# Mutational analysis of a minibinder against a MATH domain-containing protein

The starting design was a helical minibinder of 76 residues, modelled with its second and third helices lying against a MATH domain-containing protein from Camelineae. The target sequence may represent a single domain of that protein.

Target: MSKIVESKSTLSYPSTSHFGDFDTDETVNINGFWICRSQLGQAKLIFKEHPETASNFCLKSFFAKETYLTALLNLIDKMNMLSLQSLSKDDLKEVDNTILDLEAAGFKLDWLKKKFEEIRVIVKKAQDREARMRELDRKIRKKMHELVVLEDKMKKEQLEAKSEELGYYYDFFI

Starting design: MSEEKRRMAKEIYRDLMRELREAGKIEDPEELERALRRIFLRHLNRMYAAIGARDLIIVGEEINDDFMDLMREILS

Backbone model:
């Protein structure tokens, strides 16, 4: 296997995303993986809290492990940032399948699967509550309509009674 | 994968390959390695933002042969 040969860079490098943090393009090595420095905090937390995560990772091709770790880190960010309203059944299945793909690469992700099951339960509970609220709203609207119909009937009877009363009064004096 | 995502992935892949080829002209071994790493990781994150984690893995497998051919050329 040939070793990597390093030379002076000829690339001009201004980044349009430099908002006072020039280290965002820097790469760092953690637990044998090269990542962007911006992801270092998340990666440190994962390897500290779940040290088994990469212990059986076995892909050997050039940059293969970096591709899979990048996918894992960004999946976790997506899971943390997802709105309950934006998670469909298709989204949940895609997360499941992504986890399976990452496990096939050798990551030990039982801890992530447990966290995802907690999310799935929360999403299911919220969806069920929303469905019950929609049904109640439908019933309320139906009952309000029935109430309006009854009010109109009552008003009609009152107007007819007033009209008959007025007619009797008029005829009596005339 | 949607047609728009596939188009975006192809654009990012072309950018990646172009930048790697340009970096391949670097003579200093340590500078070359750092540049290749930086370029690769930047475009991985661009690809994730465009197509998501699962499709990133799938596209990575689809382009692997071309990518490895380029790396062998640069590092030979």

All structures and effects on binding described here were computed, and should be read as plausible estimates rather than measurements.

On helix 2 of the binder, Arg37 and Leu41 met the target's strands around Thr27 and Trp34. Binder Phe40 and Leu44 lay against a target helix running from Phe63 toward Thr70, and binder Asn45 hydrogen-bonded to target Gln39 and Asn74. From helix 3, Ile57 nestled among the target's Tyr68, Ala71 and Leu102, Arg54 formed a salt bridge with its Asp101, Glu61 hydrogen-bonded to its Tyr68, and Phe67 rested on its Phe62 and Phe63. Each variant was made from, and compared with, the best design so far, called the parent.

1. I26Y/F67V gave a predicted gain in binding. Binder position 26, in a loop, had no steady contact with the target before or after. The smaller Val67 stayed against target Phe63 but no longer reached Phe62. The binder shifted, so that its Glu61 packed against target Tyr68 and its Asn64 hydrogen-bonded to target Ser61. Less bulk at 67 may have allowed this, although neither mutation was tested alone. This variant became the parent.

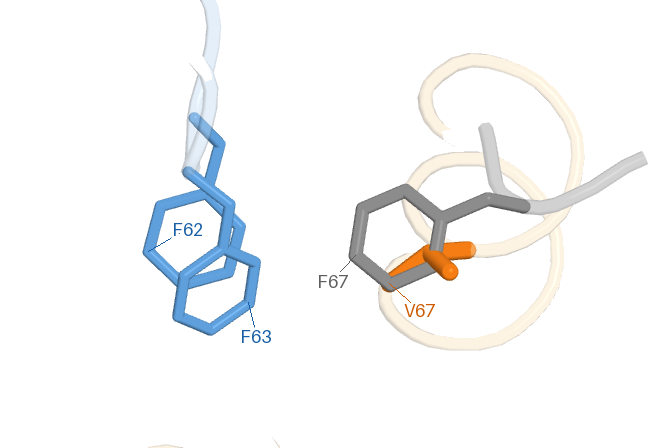
F67V beside target Phe62 and Phe63, with the old side chain in gray, the new one in orange and target residues in blue. The close-ups each come from a single predicted structure, whose polar contacts are dashed; the text counts only contacts that most of the models share.

2. With R37I, predicted binding was much weaker. Binder Arg37 had lain against target Trp34, whereas the variant could not be placed on the target with confidence. A short, β-branched side chain probably cannot extend across the indole ring as arginine can. The parent was retained.

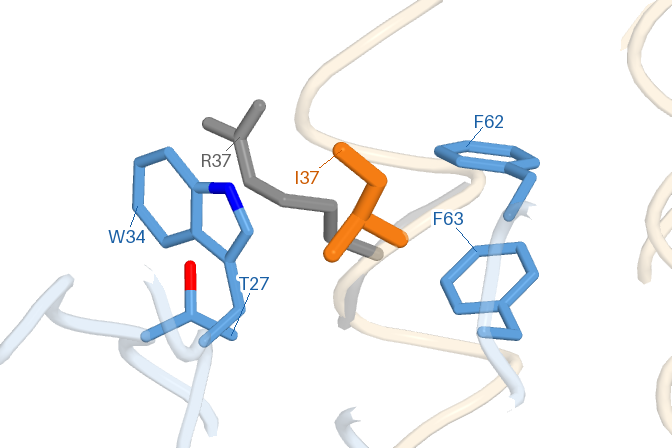
R37I laid onto the parent's pose, with target Thr27, Trp34, Phe62 and Phe63.

3. N45G was predicted to be strongly deleterious and was set aside. It removed the helix 2 amide that had hydrogen-bonded to target Gln39, and no reliable complex emerged. Glycine offers no side chain to this polar patch and also tends to destabilize helices, so either effect could have contributed.

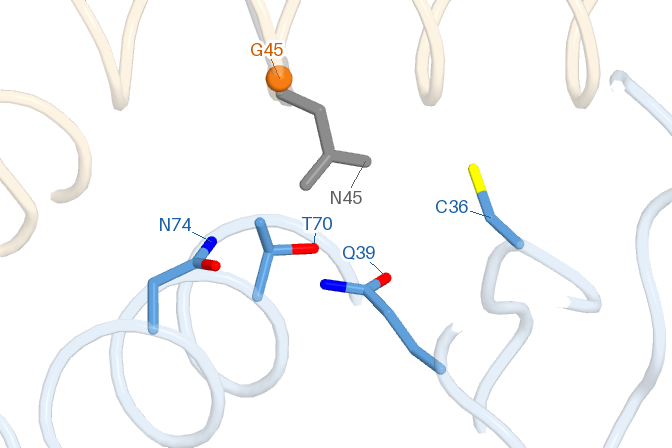
N45G superimposed on the parent's pose, near target Cys36, Gln39, Thr70 and Asn74.

4. The R38D/M68L variant was far less likely to bind, by the model, and was dropped. In the parent, binder Arg38 touched target Asp25 and binder Met68 touched target Phe62; the variant's placement was uncertain. The new aspartate may have repelled Asp25, or branched leucine may have fitted the aromatic ring less well than flexible methionine.

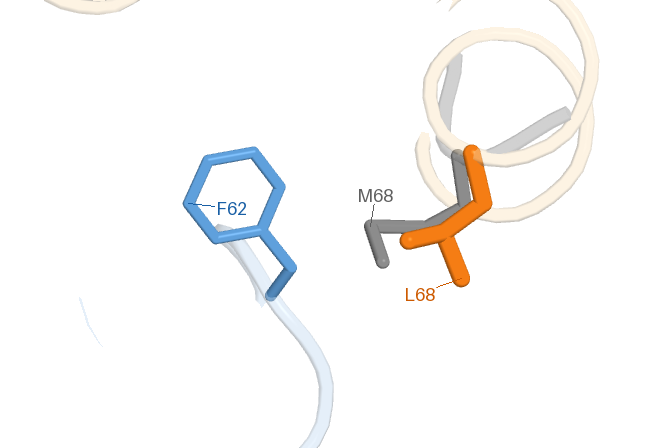
M68L laid onto the parent's pose, next to target Phe62.

5. L36P/I57Q produced a large predicted loss, leaving the parent in place. Binder Leu36 had no steady target contact, but proline could have distorted helix 2. Glutamine at 57 put a polar amide where isoleucine had packed among target Tyr68, Ala71 and Leu102. Either change might explain why no dependable pose was found.

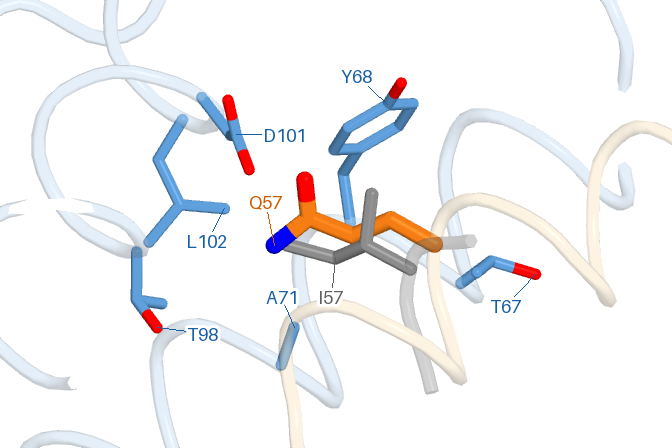
I57Q among target residues including Tyr68, Ala71, Asp101 and Leu102.

6. R38E/I57V was expected to be a much weaker binder and was not kept. It had no well-defined position on the target. Binder residue 38 again became acidic beside target Asp25, while valine shortened the side chain facing target Tyr68, Ala71 and Leu102. Charge repulsion and looser packing were both plausible, and the double mutation could not separate them.

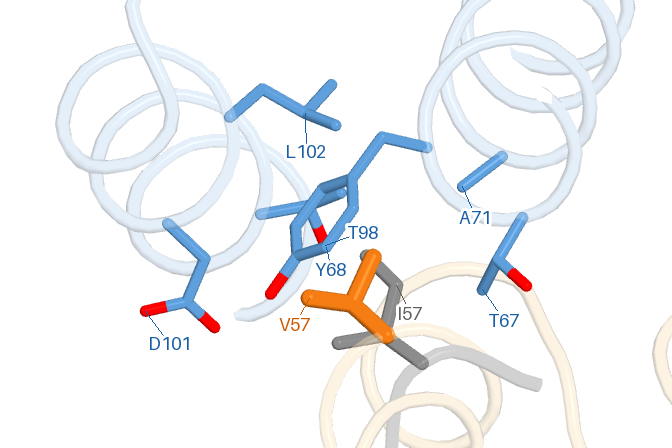
I57V with target Thr67, Tyr68, Ala71, Thr98, Asp101 and Leu102.

7. E61R made predicted binding stronger and was carried forward. On helix 3, arginine kept a hydrogen bond to target Tyr68 but lacked the packing that glutamate had made there, so the contacts did not explain the gain. One possibility is that removing a negative charge suited a surface that includes target Asp101.

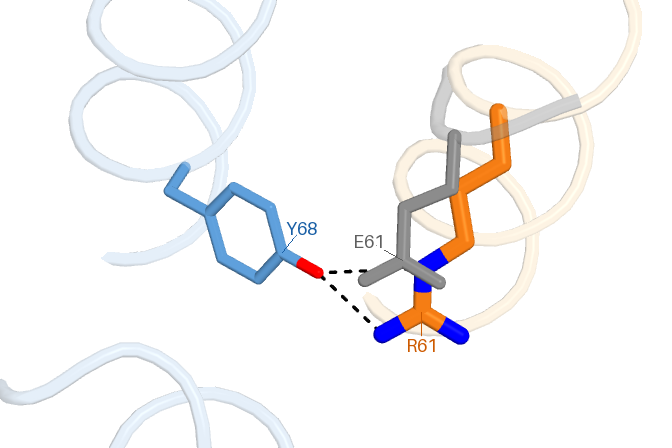
E61R beside target Tyr68.

8. R37I, repeated in the new parent, again caused a large predicted loss and was rejected. Without the arginine that had rested on target Trp34, the binder could not be docked convincingly. The benefit at binder position 61 apparently could not offset an unsuitable side chain here.

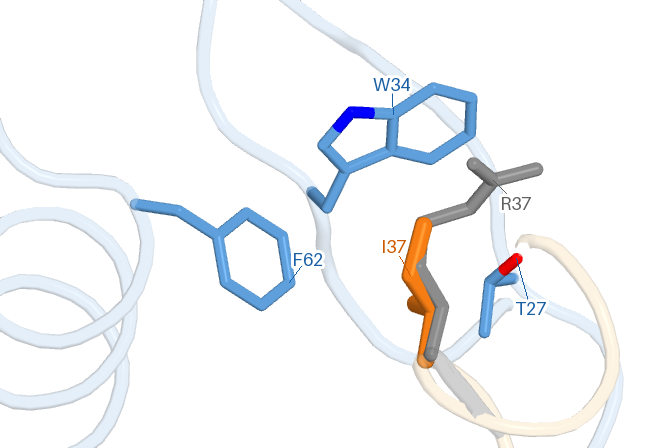
R37I overlaid on the parent's pose, with target Thr27, Trp34 and Phe62.

9. F40V brought a large predicted gain. Binder Phe40, on helix 2, had contacted target Phe63, whereas valine met Phe62 as well. Binder Leu16 and Leu44 now also reached target Phe63, and binder Leu41 reached target Cys36. The bulky ring had probably held the surfaces apart, and trimming it let the target's phenylalanines settle among aliphatic side chains. This variant became the parent.

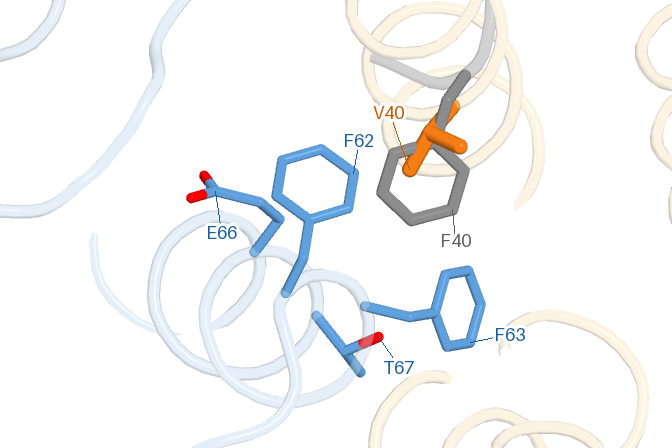
F40V with target Phe62, Phe63, Glu66 and Thr67.

10. N45Q was predicted to be neutral, so asparagine stayed. Either side chain hydrogen-bonded to target Gln39 and Asn74. Set beside the glycine variant, this suggested that the amide mattered more than the exact length of the chain bearing it.

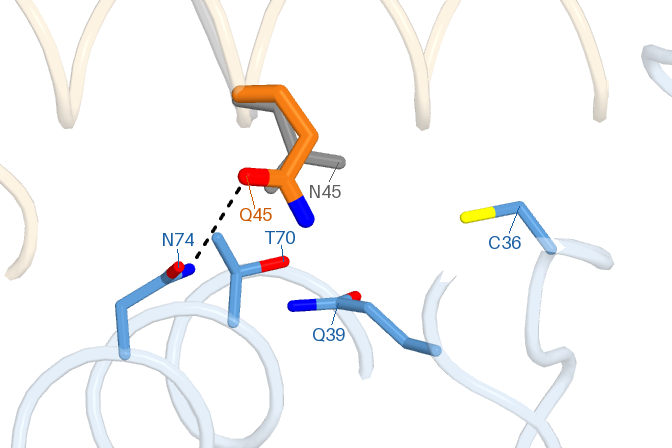
N45Q near target Cys36, Gln39, Thr70 and Asn74.

11. For R37T/A53S, predicted binding was far weaker, and neither mutation was kept. Binder Arg37 had hydrogen-bonded to target Thr27 and lain against Trp34 and Phe62, while binder Ala53 touched target Ala71. The variant yielded no trustworthy arrangement. Threonine, short and β-branched, may have shared isoleucine's drawback, but adding a hydroxyl to the small nonpolar contact at 53 could also have been costly.

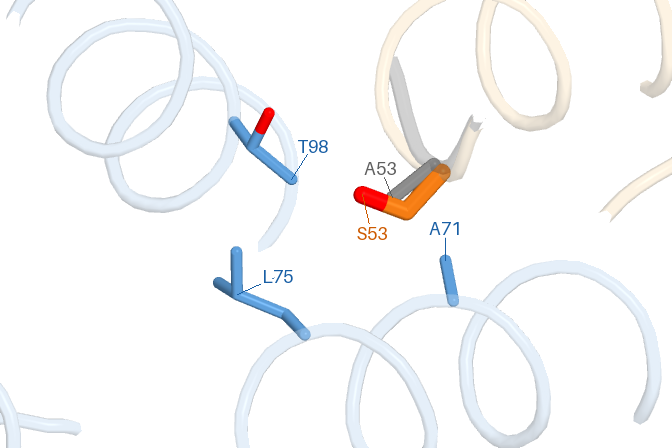
A53S laid onto the parent's pose, with target Ala71, Leu75 and Thr98.

12. M71I left predicted binding about the same and was not adopted. Near the end of helix 3, isoleucine contacted target Phe62 as methionine had, suggesting that either hydrophobic shape served. Elsewhere, binder Arg37 gained packing against target Thr27, while binder Arg38 lost touch with target Asp25.

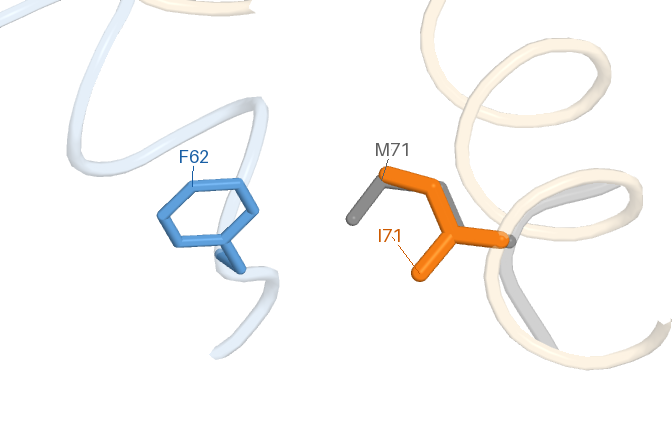
M71I beside target Phe62.

13. By the model, N45S/V67W was much less likely to bind, and the parent stood. No clear binding mode was obtained. Serine may have been too short to span target Gln39 and Asn74 as binder Asn45 did, and tryptophan may have crowded target Phe63 where binder Val67 had fitted. Their separate contributions remained unknown.

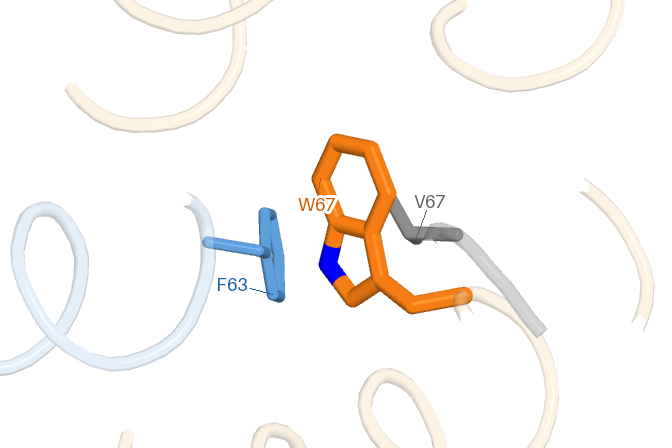
V67W superimposed on the parent's pose, next to target Phe63.

14. L41V/M71I was expected to bind about as well as the parent, which was retained. Binder Val41 still touched target Thr27, Trp34, Ile35 and Cys36, though not Glu66, and binder Ile71 stayed on target Phe62. Binder Leu56 lost its contact with target Thr67. A smaller aliphatic residue thus seemed sufficient to cover the target's strands.

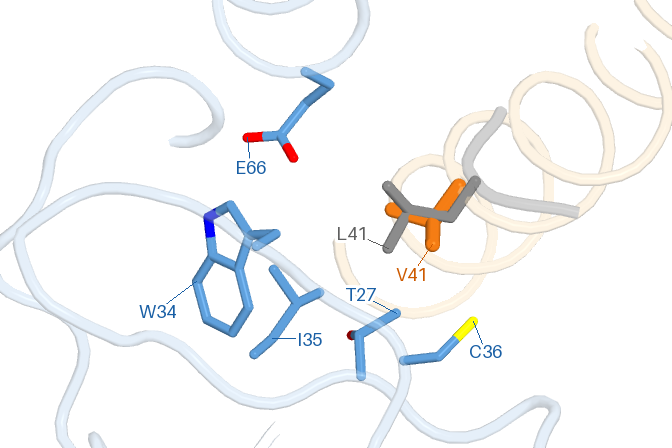
L41V with target Thr27, Trp34, Ile35, Cys36 and Glu66.

15. R37Y gave neither a clear predicted gain nor a loss, and arginine was kept. Tyrosine gave up the hydrogen bond to target Thr27 but preserved packing with Trp34 and Phe62, and the binder's Arg34 came against the target's Trp34. The contrast with isoleucine implied that position 37 needed reach and a flat group more than a charge.

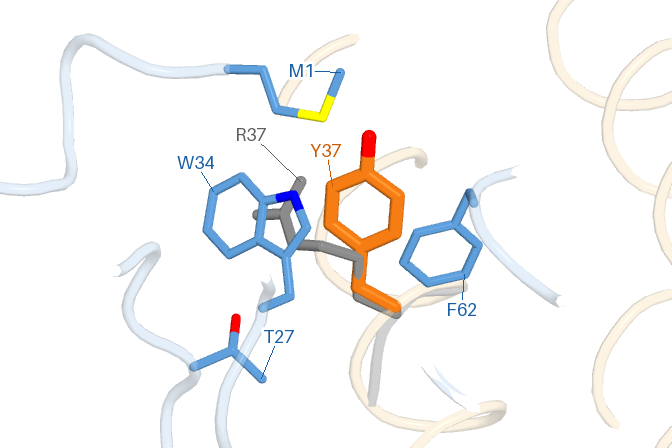
R37Y with target Met1, Thr27, Trp34 and Phe62.

16. With I63M, predicted binding was essentially unchanged, and the mutation was passed over. This helix 3 position contacted target Phe63 with either hydrophobic side chain. Binder Arg38 again parted from target Asp25 at no evident cost, so that contact probably contributed little.

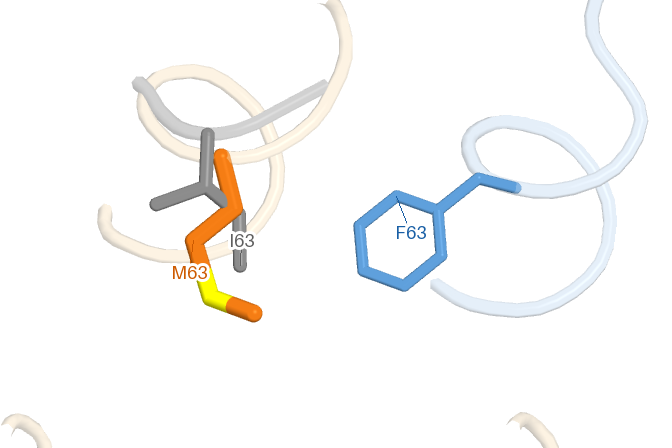
I63M beside target Phe63.

17. I57S was predicted to be highly deleterious and was discarded. Binder Ile57 had filled the space among target Tyr68, Ala71, Asp101 and Leu102. With serine the binder took up a different pose, in which this residue only grazed target Val148. This single mutation suggested that Ile57 was a hydrophobic anchor that a small polar residue could not replace.

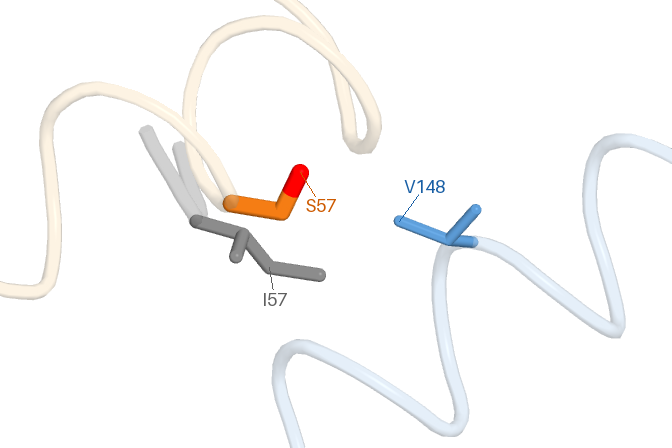
I57S near target Val148, with the parent laid onto the variant's pose.

18. R61S had a neutral predicted effect, so the parent remained. Serine only brushed target Tyr68, to which arginine had hydrogen-bonded, and binder Ile57 lost contact with target Asp101. The hydrogen bond therefore seemed dispensable, and the earlier benefit of E61R more likely came from removing glutamate than from adding arginine.

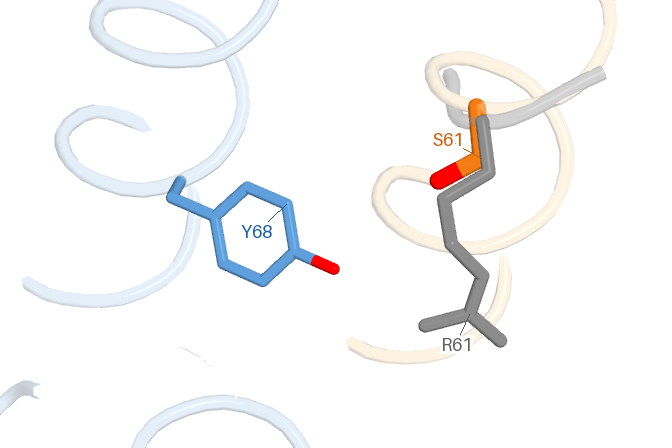
R61S beside target Tyr68.

The best design overall was variant 9, which carried I26Y/F40V/E61R/F67V. Its interface was modelled with confidence, and it was expected to be a much stronger binder than the starting design.

Final design: MSEEKRRMAKEIYRDLMRELREAGKYEDPEELERALRRIVLRHLNRMYAAIGARDLIIVGREINDDVMDLMREILS

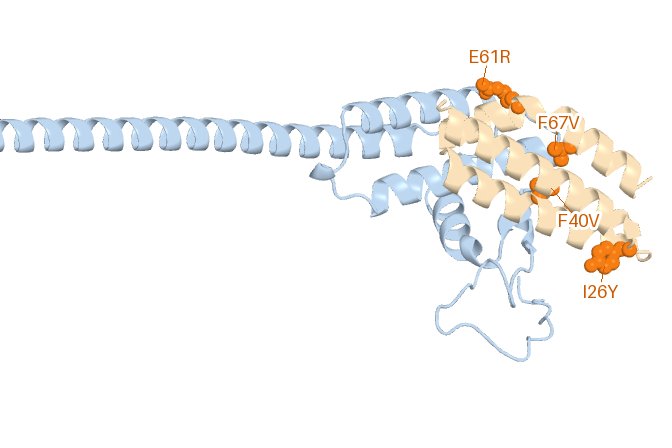
The final complex, with the target in pale blue, the binder in pale orange and the side chains that differ from the start as orange spheres.

The predictions favored a binder that received the target's Phe62 and Phe63 on an aliphatic surface, with valine at binder position 40, probably valine at 67, and hydrophobic neighbors at 16, 44, 63, 68 and 71. They also favored isoleucine at 57 against target Tyr68, Ala71 and Leu102, and an amide at 45 for target Gln39 and Asn74. Around target Trp34, arginine or tyrosine suited binder position 37, and leucine or valine suited 41.

The clearest binder residues to avoid were phenylalanine at 40, isoleucine at 37, glycine at 45, serine at 57 and glutamate at 61. Acidic residues at 38, proline in helix 2 and tryptophan at 67 were also suspect, although their predicted losses were seen only alongside other mutations.